Side-chain replacements in a nanobody against a carbohydrate-binding family 25 protein

The target is a carbohydrate-binding family 25 protein from Syntrophomonadaceae.

Target sequence: MASEIRMQGGVVASPYPVNTGENLKIIYNGLLAQSGADRVFLHMGYGPSTHWASIHDQEMMRTDRGFETTLKVERPDRINFCFKDSANNWDNNNGMNWSV

Starting nanobody, numbered sequentially along the chain: DVQLVESGGGLVQPGGSLRLSCAASESISINVMNAWYRQGPGEQRELVAVILSDGKIRYADSVKGRFTISRDNAKNMVYLLMSNLRPEDTAVYYCNRNPHRPWGQGTQVTVSS

Structure prediction before any mutation:
């Protein structure tokens, strides 16, 4: 049974911890979802939280829990992320972002 | 990358007012989300006020009724009008238009008698 972590700002990640090579599911129901965004993208990068590498956007699927996506963890580094919509808004967890 | 410059901070007595300004180094032709953050001594950075791209505004509970965010798209400026300031508002204030760009130097606000 995979463990999950519930983070502030409406984010759930599973499994936690996640290993390189595994799939990580992210569920988001925060500011953008509650503000009526029609499309939400996971915006992510690897490495130190002050210097994201290999930045990637991935569109999330709307569900009854908000927005969801699954990504393959390709590096052993910390994964940093936040969320964007199609109208140039973002939710960065009050400036802290999220990490796993 | 666009550089953002904060200004307008200073030393003010409790109950006082300040207006912070955020100027972008480049002109941007599209509306984007604008936000003010602050970081007090020994604290994590927190969101203070935000204007979404469609103009909707949200405030942190700690500043509702005291702070006003506004935007002048013609001048590419964003403002934070702070009134009825309290010692706990003492912080470095930052503006940002990107979720994780390097933060600028900010502008120091100190509320002290």

All structures and binding effects here are computed predictions that experiments would have to confirm.

Round 1. P99T replaces Pro99 in CDR3 of the starting nanobody, the initial reference, which has no reliable placement on the target and so no assignable contacts. Predicted binding is essentially unchanged. The variant's placement is also uncertain, and the reference stays.

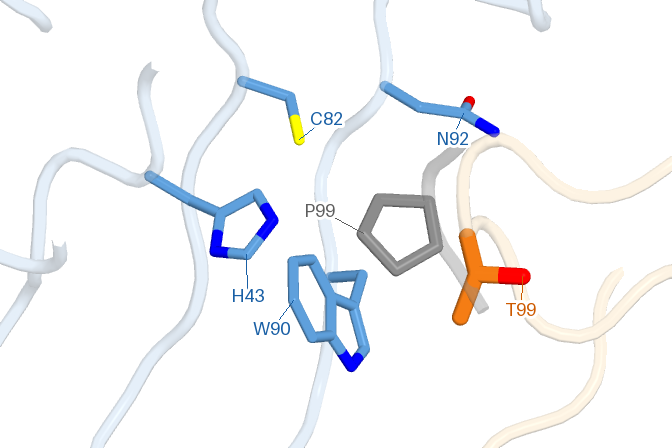
P99T near target His43, Cys82, Trp90 and Asn92, with the old side chain gray, the new one orange and target residues blue. These views use one predicted model apiece and draw its polar contacts as dashes; the discussion ignores those that don't recur across predictions.

Round 2. L52H/H100I changes Leu52 in CDR2 and His100 in CDR3, neither of which has a defined partner. Predicted binding is weaker, and the pair is dropped. With neither complex reliably modelled, contacts cannot explain the loss.

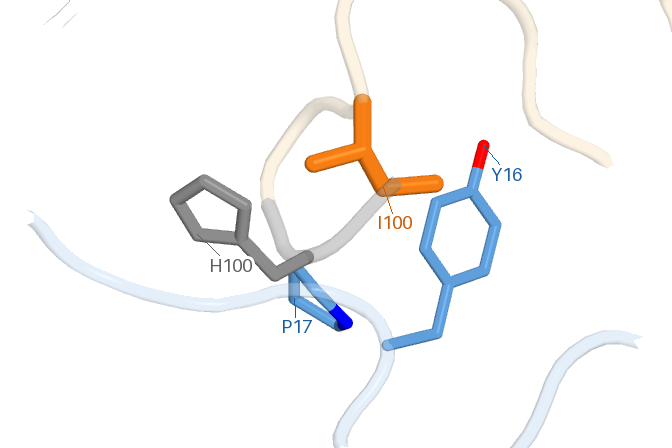
H100I near target Tyr16 and Pro17, with the old binder overlaid on the new pose.

Round 3. S53F puts a large aromatic ring in place of CDR2's small, polar Ser53, whose contacts are likewise unknown. The result is weaker predicted binding. The complex remains too uncertain to suggest a cause, and the starting design is retained.

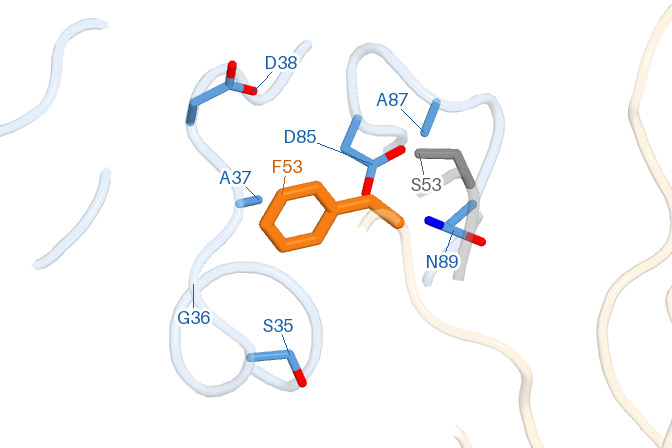
S53F near target Ser35, Asp85, Ala87 and Asn89, with the old binder overlaid on the new pose.

Round 4. R58H/H100W replaces Arg58 in CDR2 and His100 in CDR3, both without established contacts. Predicted binding is stronger, and this variant becomes the reference. A defined interface emerges: His58 rests against target Leu31, while Trp100 lies against target His43, Trp52, Cys82 and Trp90. A broad indole ring plausibly suits this largely aromatic patch, but the two replacements share the credit.

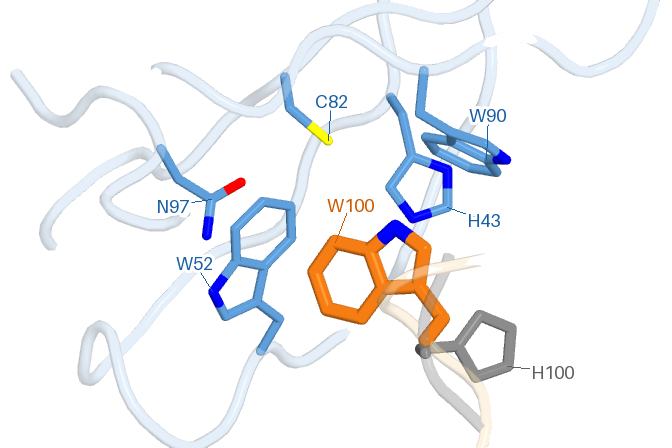
H100W near target His43, Trp52, Cys82 and Trp90, with the old binder overlaid on the new pose.

Round 5. L52R/K56R alters two CDR2 residues: Leu52, which contacts target Asn89, and Lys56, which contacts target Ser35. Predicted binding is much weaker, so both are discarded. The nanobody no longer has a dependable placement. A charged guanidinium may fit poorly where leucine lay against the target, although K56R could also contribute.

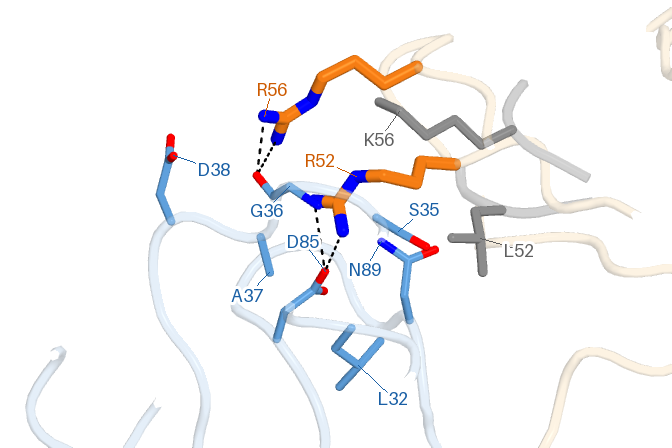
L52R/K56R near target Leu32, Ser35, Asp85 and Asn89.

Round 6. L52F/S53T changes Leu52, again adjoining target Asn89, and Ser53, which hydrogen-bonds to Asn89 through its backbone and side chain. The pair gives stronger predicted binding and enters the reference. Phe52 extends the contact from Asn89 to Leu31 and Ser35 in a target helix. Thr53 preserves serine's hydrogen bonds, adds one to the backbone of target Ala87, and fits against Asn88 and Asn89. Elsewhere, framework Arg45 gains hydrogen bonds with target Asn94, while Trp100 loses contact with target His43. The larger ring and added methyl probably fill the interface better, though their effects are not separated.

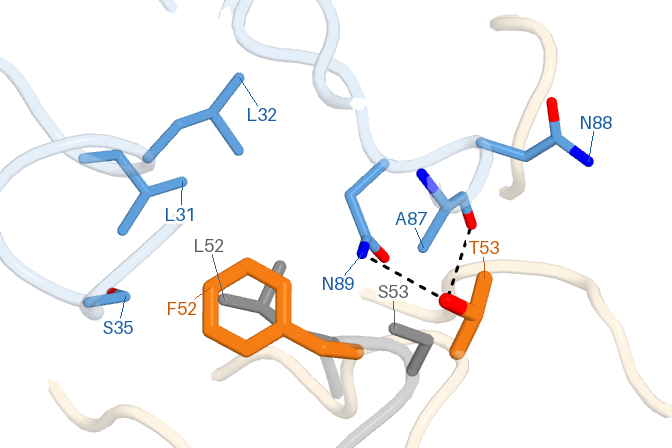
L52F/S53T near target Leu31, Ser35, Ala87, Asn88 and Asn89.

Round 7. F52L/W100I substitutes aliphatic side chains for Phe52, which touches target Leu31, Ser35 and Asn89, and Trp100, which touches target Trp90. Predicted binding becomes much weaker, and the reference stands. Leu52 reaches only Asn89, while Ile100 still meets Trp90. Lost coverage of the helix is a plausible cause, but the smaller surface at position 100 may matter too.

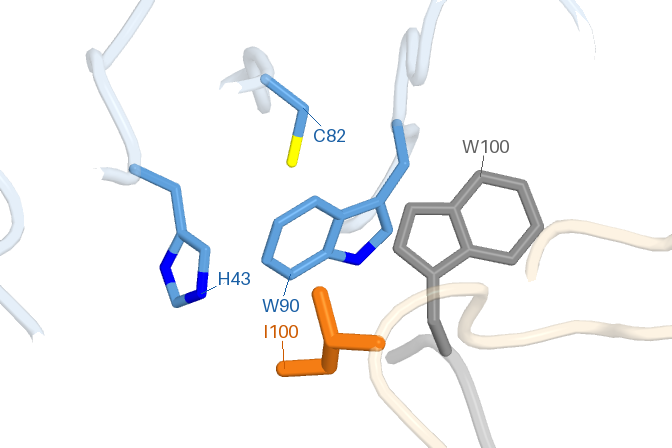
W100I near target His43, Cys82 and Trp90, with the old binder overlaid on the new pose.

Round 8. F52S removes the ring that spans target Leu31, Ser35 and Asn89. With this replacement alone, predicted binding is much weaker, and Phe52 is kept. The complex cannot be modelled reliably. Serine is probably too short and polar to fill the space between these residues.

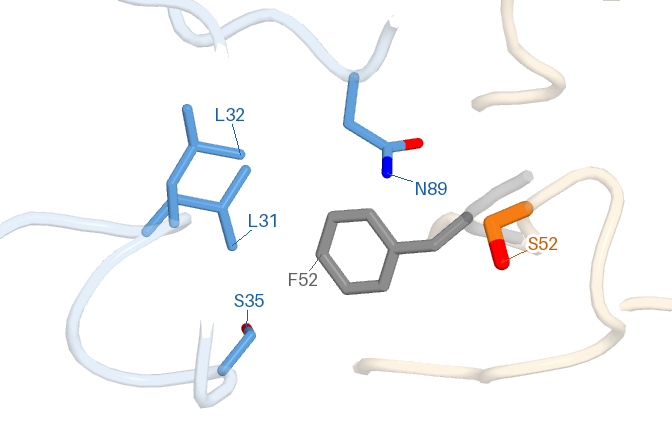
F52S near target Leu31, Leu32, Ser35 and Asn89, with the variant overlaid on the earlier pose.

Round 9. N31E introduces a negative charge in CDR1, where Asn31 only grazes target Asn88. Predicted binding stays about level, and the replacement is not adopted. Glu31 has no persistent partner, consistent with a peripheral position. Other contacts appear without a net benefit: Leu47 hydrogen-bonds through its backbone to target Asn94, Trp100 regains target His43, and Trp103 meets target Gly95.

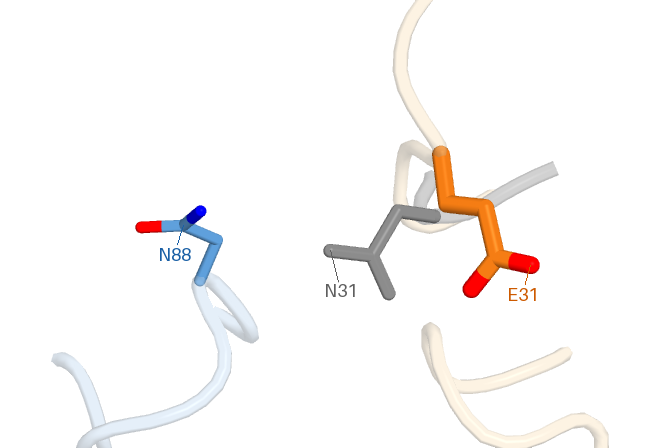
N31E near target Asn88.

Round 10. F52Y adds a hydroxyl to the ring lying against target Leu31, Ser35 and Asn89. Much weaker predicted binding follows, leaving the reference as it was. The variant has no trustworthy pose. The hydroxyl may crowd the site or be buried without a hydrogen-bond partner, so aromatic character alone appears insufficient.

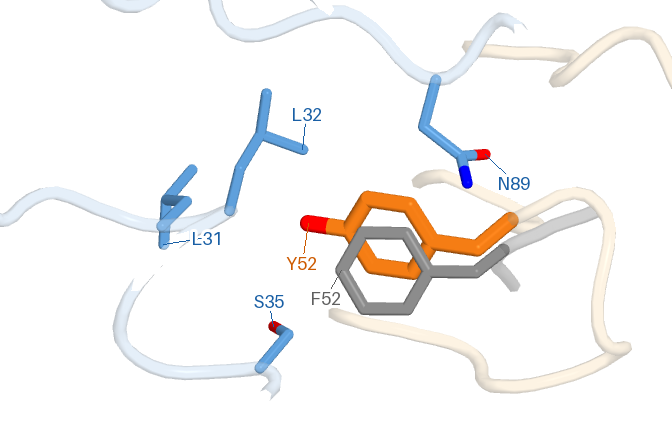
F52Y near target Leu31, Leu32, Ser35 and Asn89.

Round 11. T53D places a carboxylate where Thr53 contacts target Asn88 and hydrogen-bonds to Ala87 and Asn89. Predicted binding is much weaker, and Thr53 stays. The nanobody shifts, and Asp53 forms a salt bridge with target Arg6. Binder Met33 loses target Asn89, and Arg45 loses its hydrogen bonds to target Asn94. The ion pair apparently cannot compensate for the disrupted network.

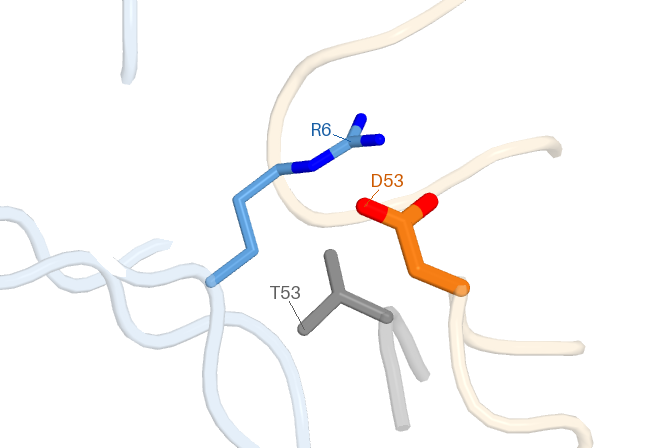
T53D near target Arg6, with the old binder overlaid on the new pose.

Round 12. N31A trims Asn31, with its marginal contact to target Asn88, to a methyl group. No appreciable change in predicted binding results, and Asn31 is retained. Like glutamate, alanine makes no lasting contact, suggesting that this side chain contributes little.

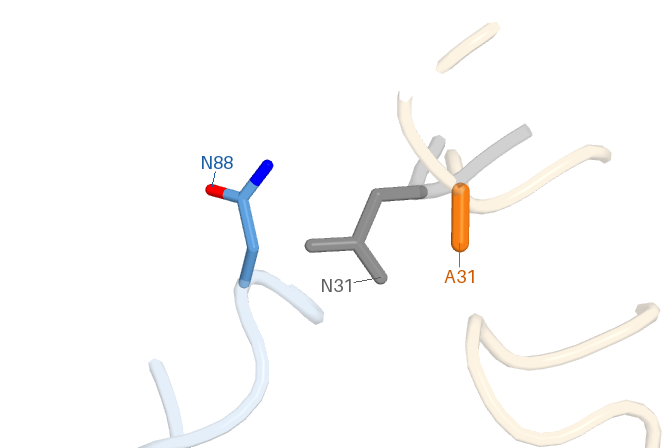
N31A near target Asn88.

Round 13. M33I replaces Met33 in CDR1, which lies against target Asn89 and Trp90. Predicted binding is much weaker, and the variant is set aside. Its position on the target becomes uncertain. Both residues are hydrophobic, so shape is the likelier cause: shorter, β-branched isoleucine may lack methionine's reach and flexibility.

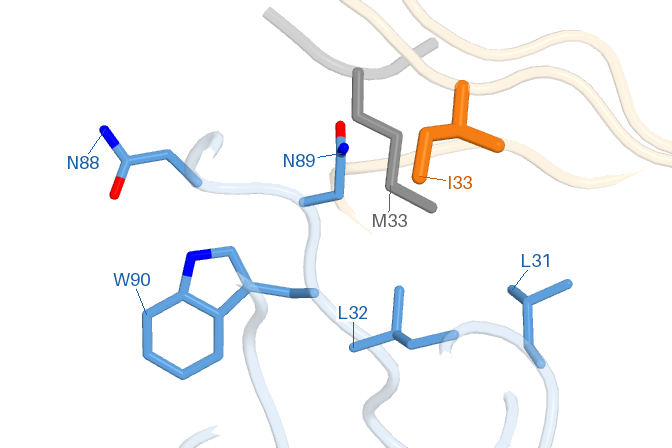
M33I near target Leu31, Leu32, Asn88, Asn89 and Trp90.

Round 14. N31R/F52Y changes Asn31, at the edge of target Asn88, together with Phe52, against target Leu31, Ser35 and Asn89. The pair yields much weaker predicted binding and is dropped. No dependable pose remains. F52Y alone behaves similarly, so the tyrosine could account for the loss, and the arginine's own effect is unresolved.

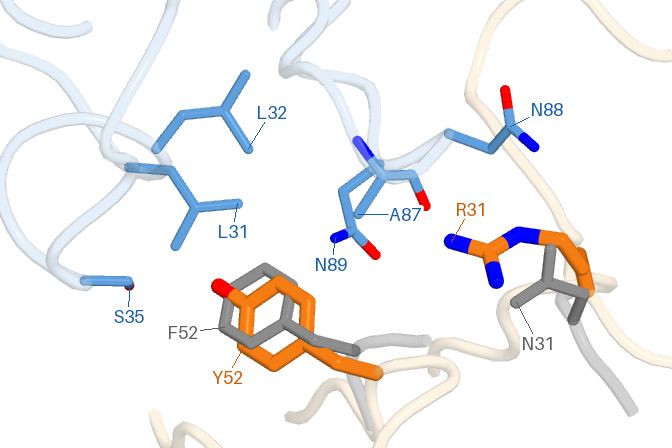
N31R/F52Y near target Leu31, Ser35, Asn88 and Asn89, with the variant overlaid on the earlier pose.

Round 15. R101T shortens and neutralizes Arg101 in CDR3, which has no consistent target contact. Predicted binding is stronger, and Thr101 joins the reference. It has no regular partner either, so contacts do not explain the gain. An indirect effect on loop shape or charge is possible.

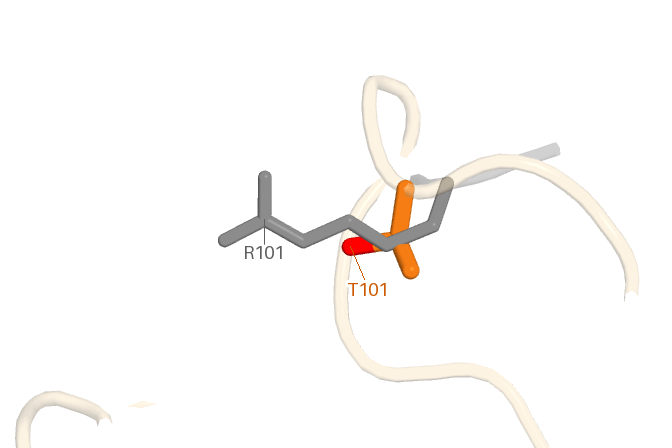
R101T, with no target residue close enough to be drawn.

Round 16. F52Y is applied to the reference carrying Thr101, where Phe52 still contacts target Leu31, Ser35 and Asn89. Predicted binding is again much weaker, and the replacement is rejected. The pose is once more unreliable, supporting the inference that this site accommodates the hydroxyl poorly.

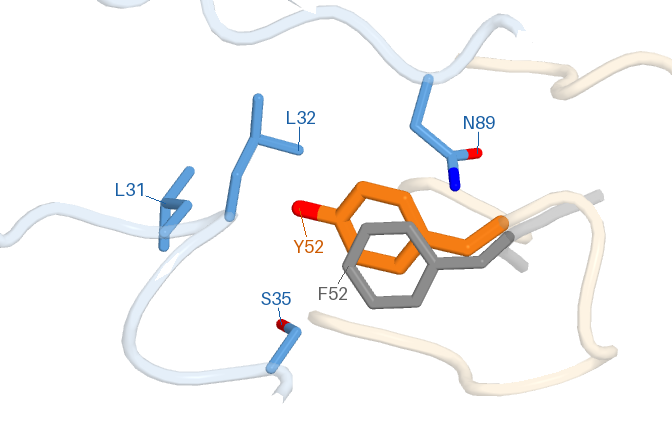
F52Y near target Leu31, Leu32, Ser35 and Asn89.

Round 17. F52V exchanges the same ring, with the same target neighbors, for a small branched hydrocarbon. The variant shows much weaker predicted binding, so Phe52 remains. No well-defined complex is obtained. Valine is nonpolar but probably cannot bridge the target's helix and Asn89.

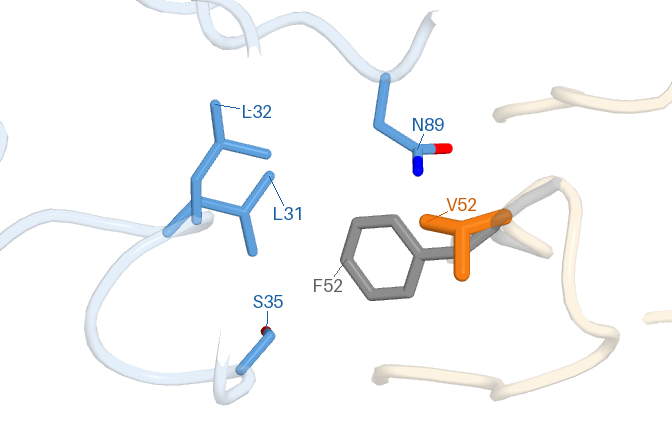
F52V near target Leu31, Leu32, Ser35 and Asn89, with the variant overlaid on the earlier pose.

Round 18. T53L/H58M replaces Thr53, which engages target Ala87, Asn88 and Asn89, and His58, which rests on target Leu31. Predicted binding is much weaker, and neither is carried forward. The nanobody's placement becomes unclear. Leucine cannot make threonine's side-chain hydrogen bonds, a likely cost, but losing the histidine ring may also count.

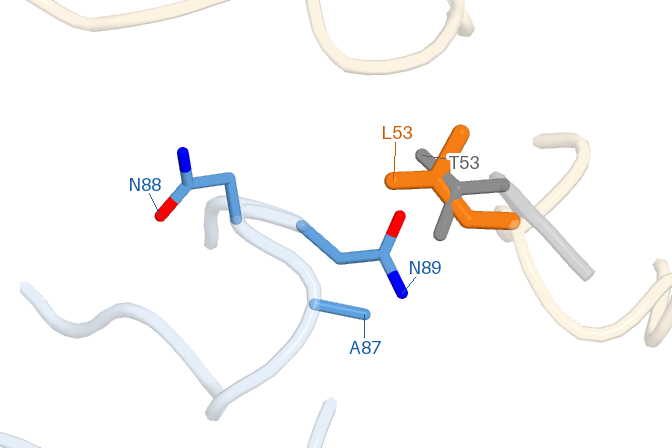
T53L near target Ala87, Asn88 and Asn89.

Round 19. N98D converts the amide of Asn98 in CDR3, which has no stable target contact, to a carboxylate. Predicted binding is stronger, making this variant the reference. Asp98 just brushes target Trp90, and framework Trp103 gains contact with target Asn94. These modest changes do not clearly explain the gain, which may reflect a subtle repositioning of CDR3.

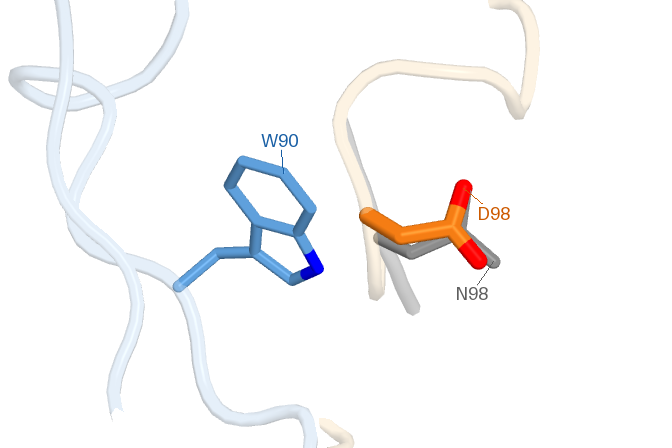
N98D near target Trp90.

The round 19 design is the best overall and carries L52F/S53T/R58H/N98D/H100W/R101T. Its predicted binding is much stronger than that of the starting nanobody, and its interface is modelled with confidence.

Final sequence: DVQLVESGGGLVQPGGSLRLSCAASESISINVMNAWYRQGPGEQRELVAVIFTDGKIHYADSVKGRFTISRDNAKNMVYLLMSNLRPEDTAVYYCNRDPWTPWGQGTQVTVSS

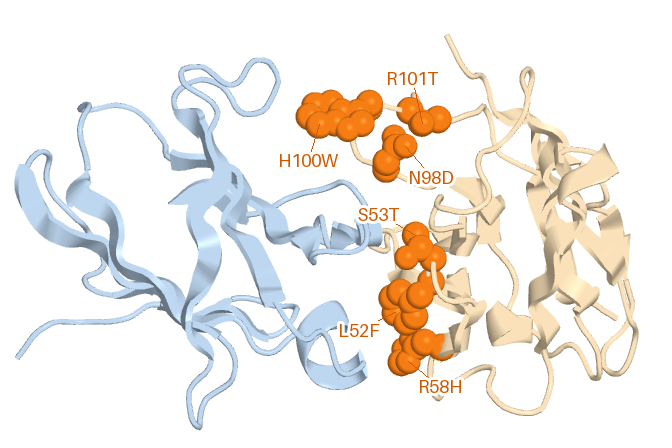
The final complex, with the target pale blue, the binder pale orange and side chains that differ from the start shown as orange spheres.

The predictions favor a binder that fits closely around target Asn89, Trp90 and the helix bearing Leu31 and Ser35. In CDR2, position 52 calls for a large, nonpolar ring, with phenylalanine spanning target Leu31, Ser35 and Asn89. Position 53 suits a small hydroxyl-bearing residue such as threonine, which hydrogen-bonds to target Ala87 and Asn89. In CDR1, flexible Met33 reaches target Asn89 and Trp90. Trp100 covers target His43 and Trp90, and His58 meets target Leu31, although their benefit is shown only as a pair.

Other binder residues complete the modelled interface without being varied individually to advantage. Lys56 hydrogen-bonds to the backbone of target Ser35, Pro99 contacts target Trp90, and Leu47 contacts target Leu31. Framework Tyr37, Arg45 and Trp103 gather around the target loop at Asn94, with Arg45 supplying hydrogen bonds.

The predictions disfavor serine, valine or tyrosine at binder position 52, aspartate at 53 and isoleucine at 33. Position 31 tolerates alanine or glutamate without gain. Asp98 and Thr101 are favored despite little direct contact; both make CDR3 less positive, but a role for charge remains an inference.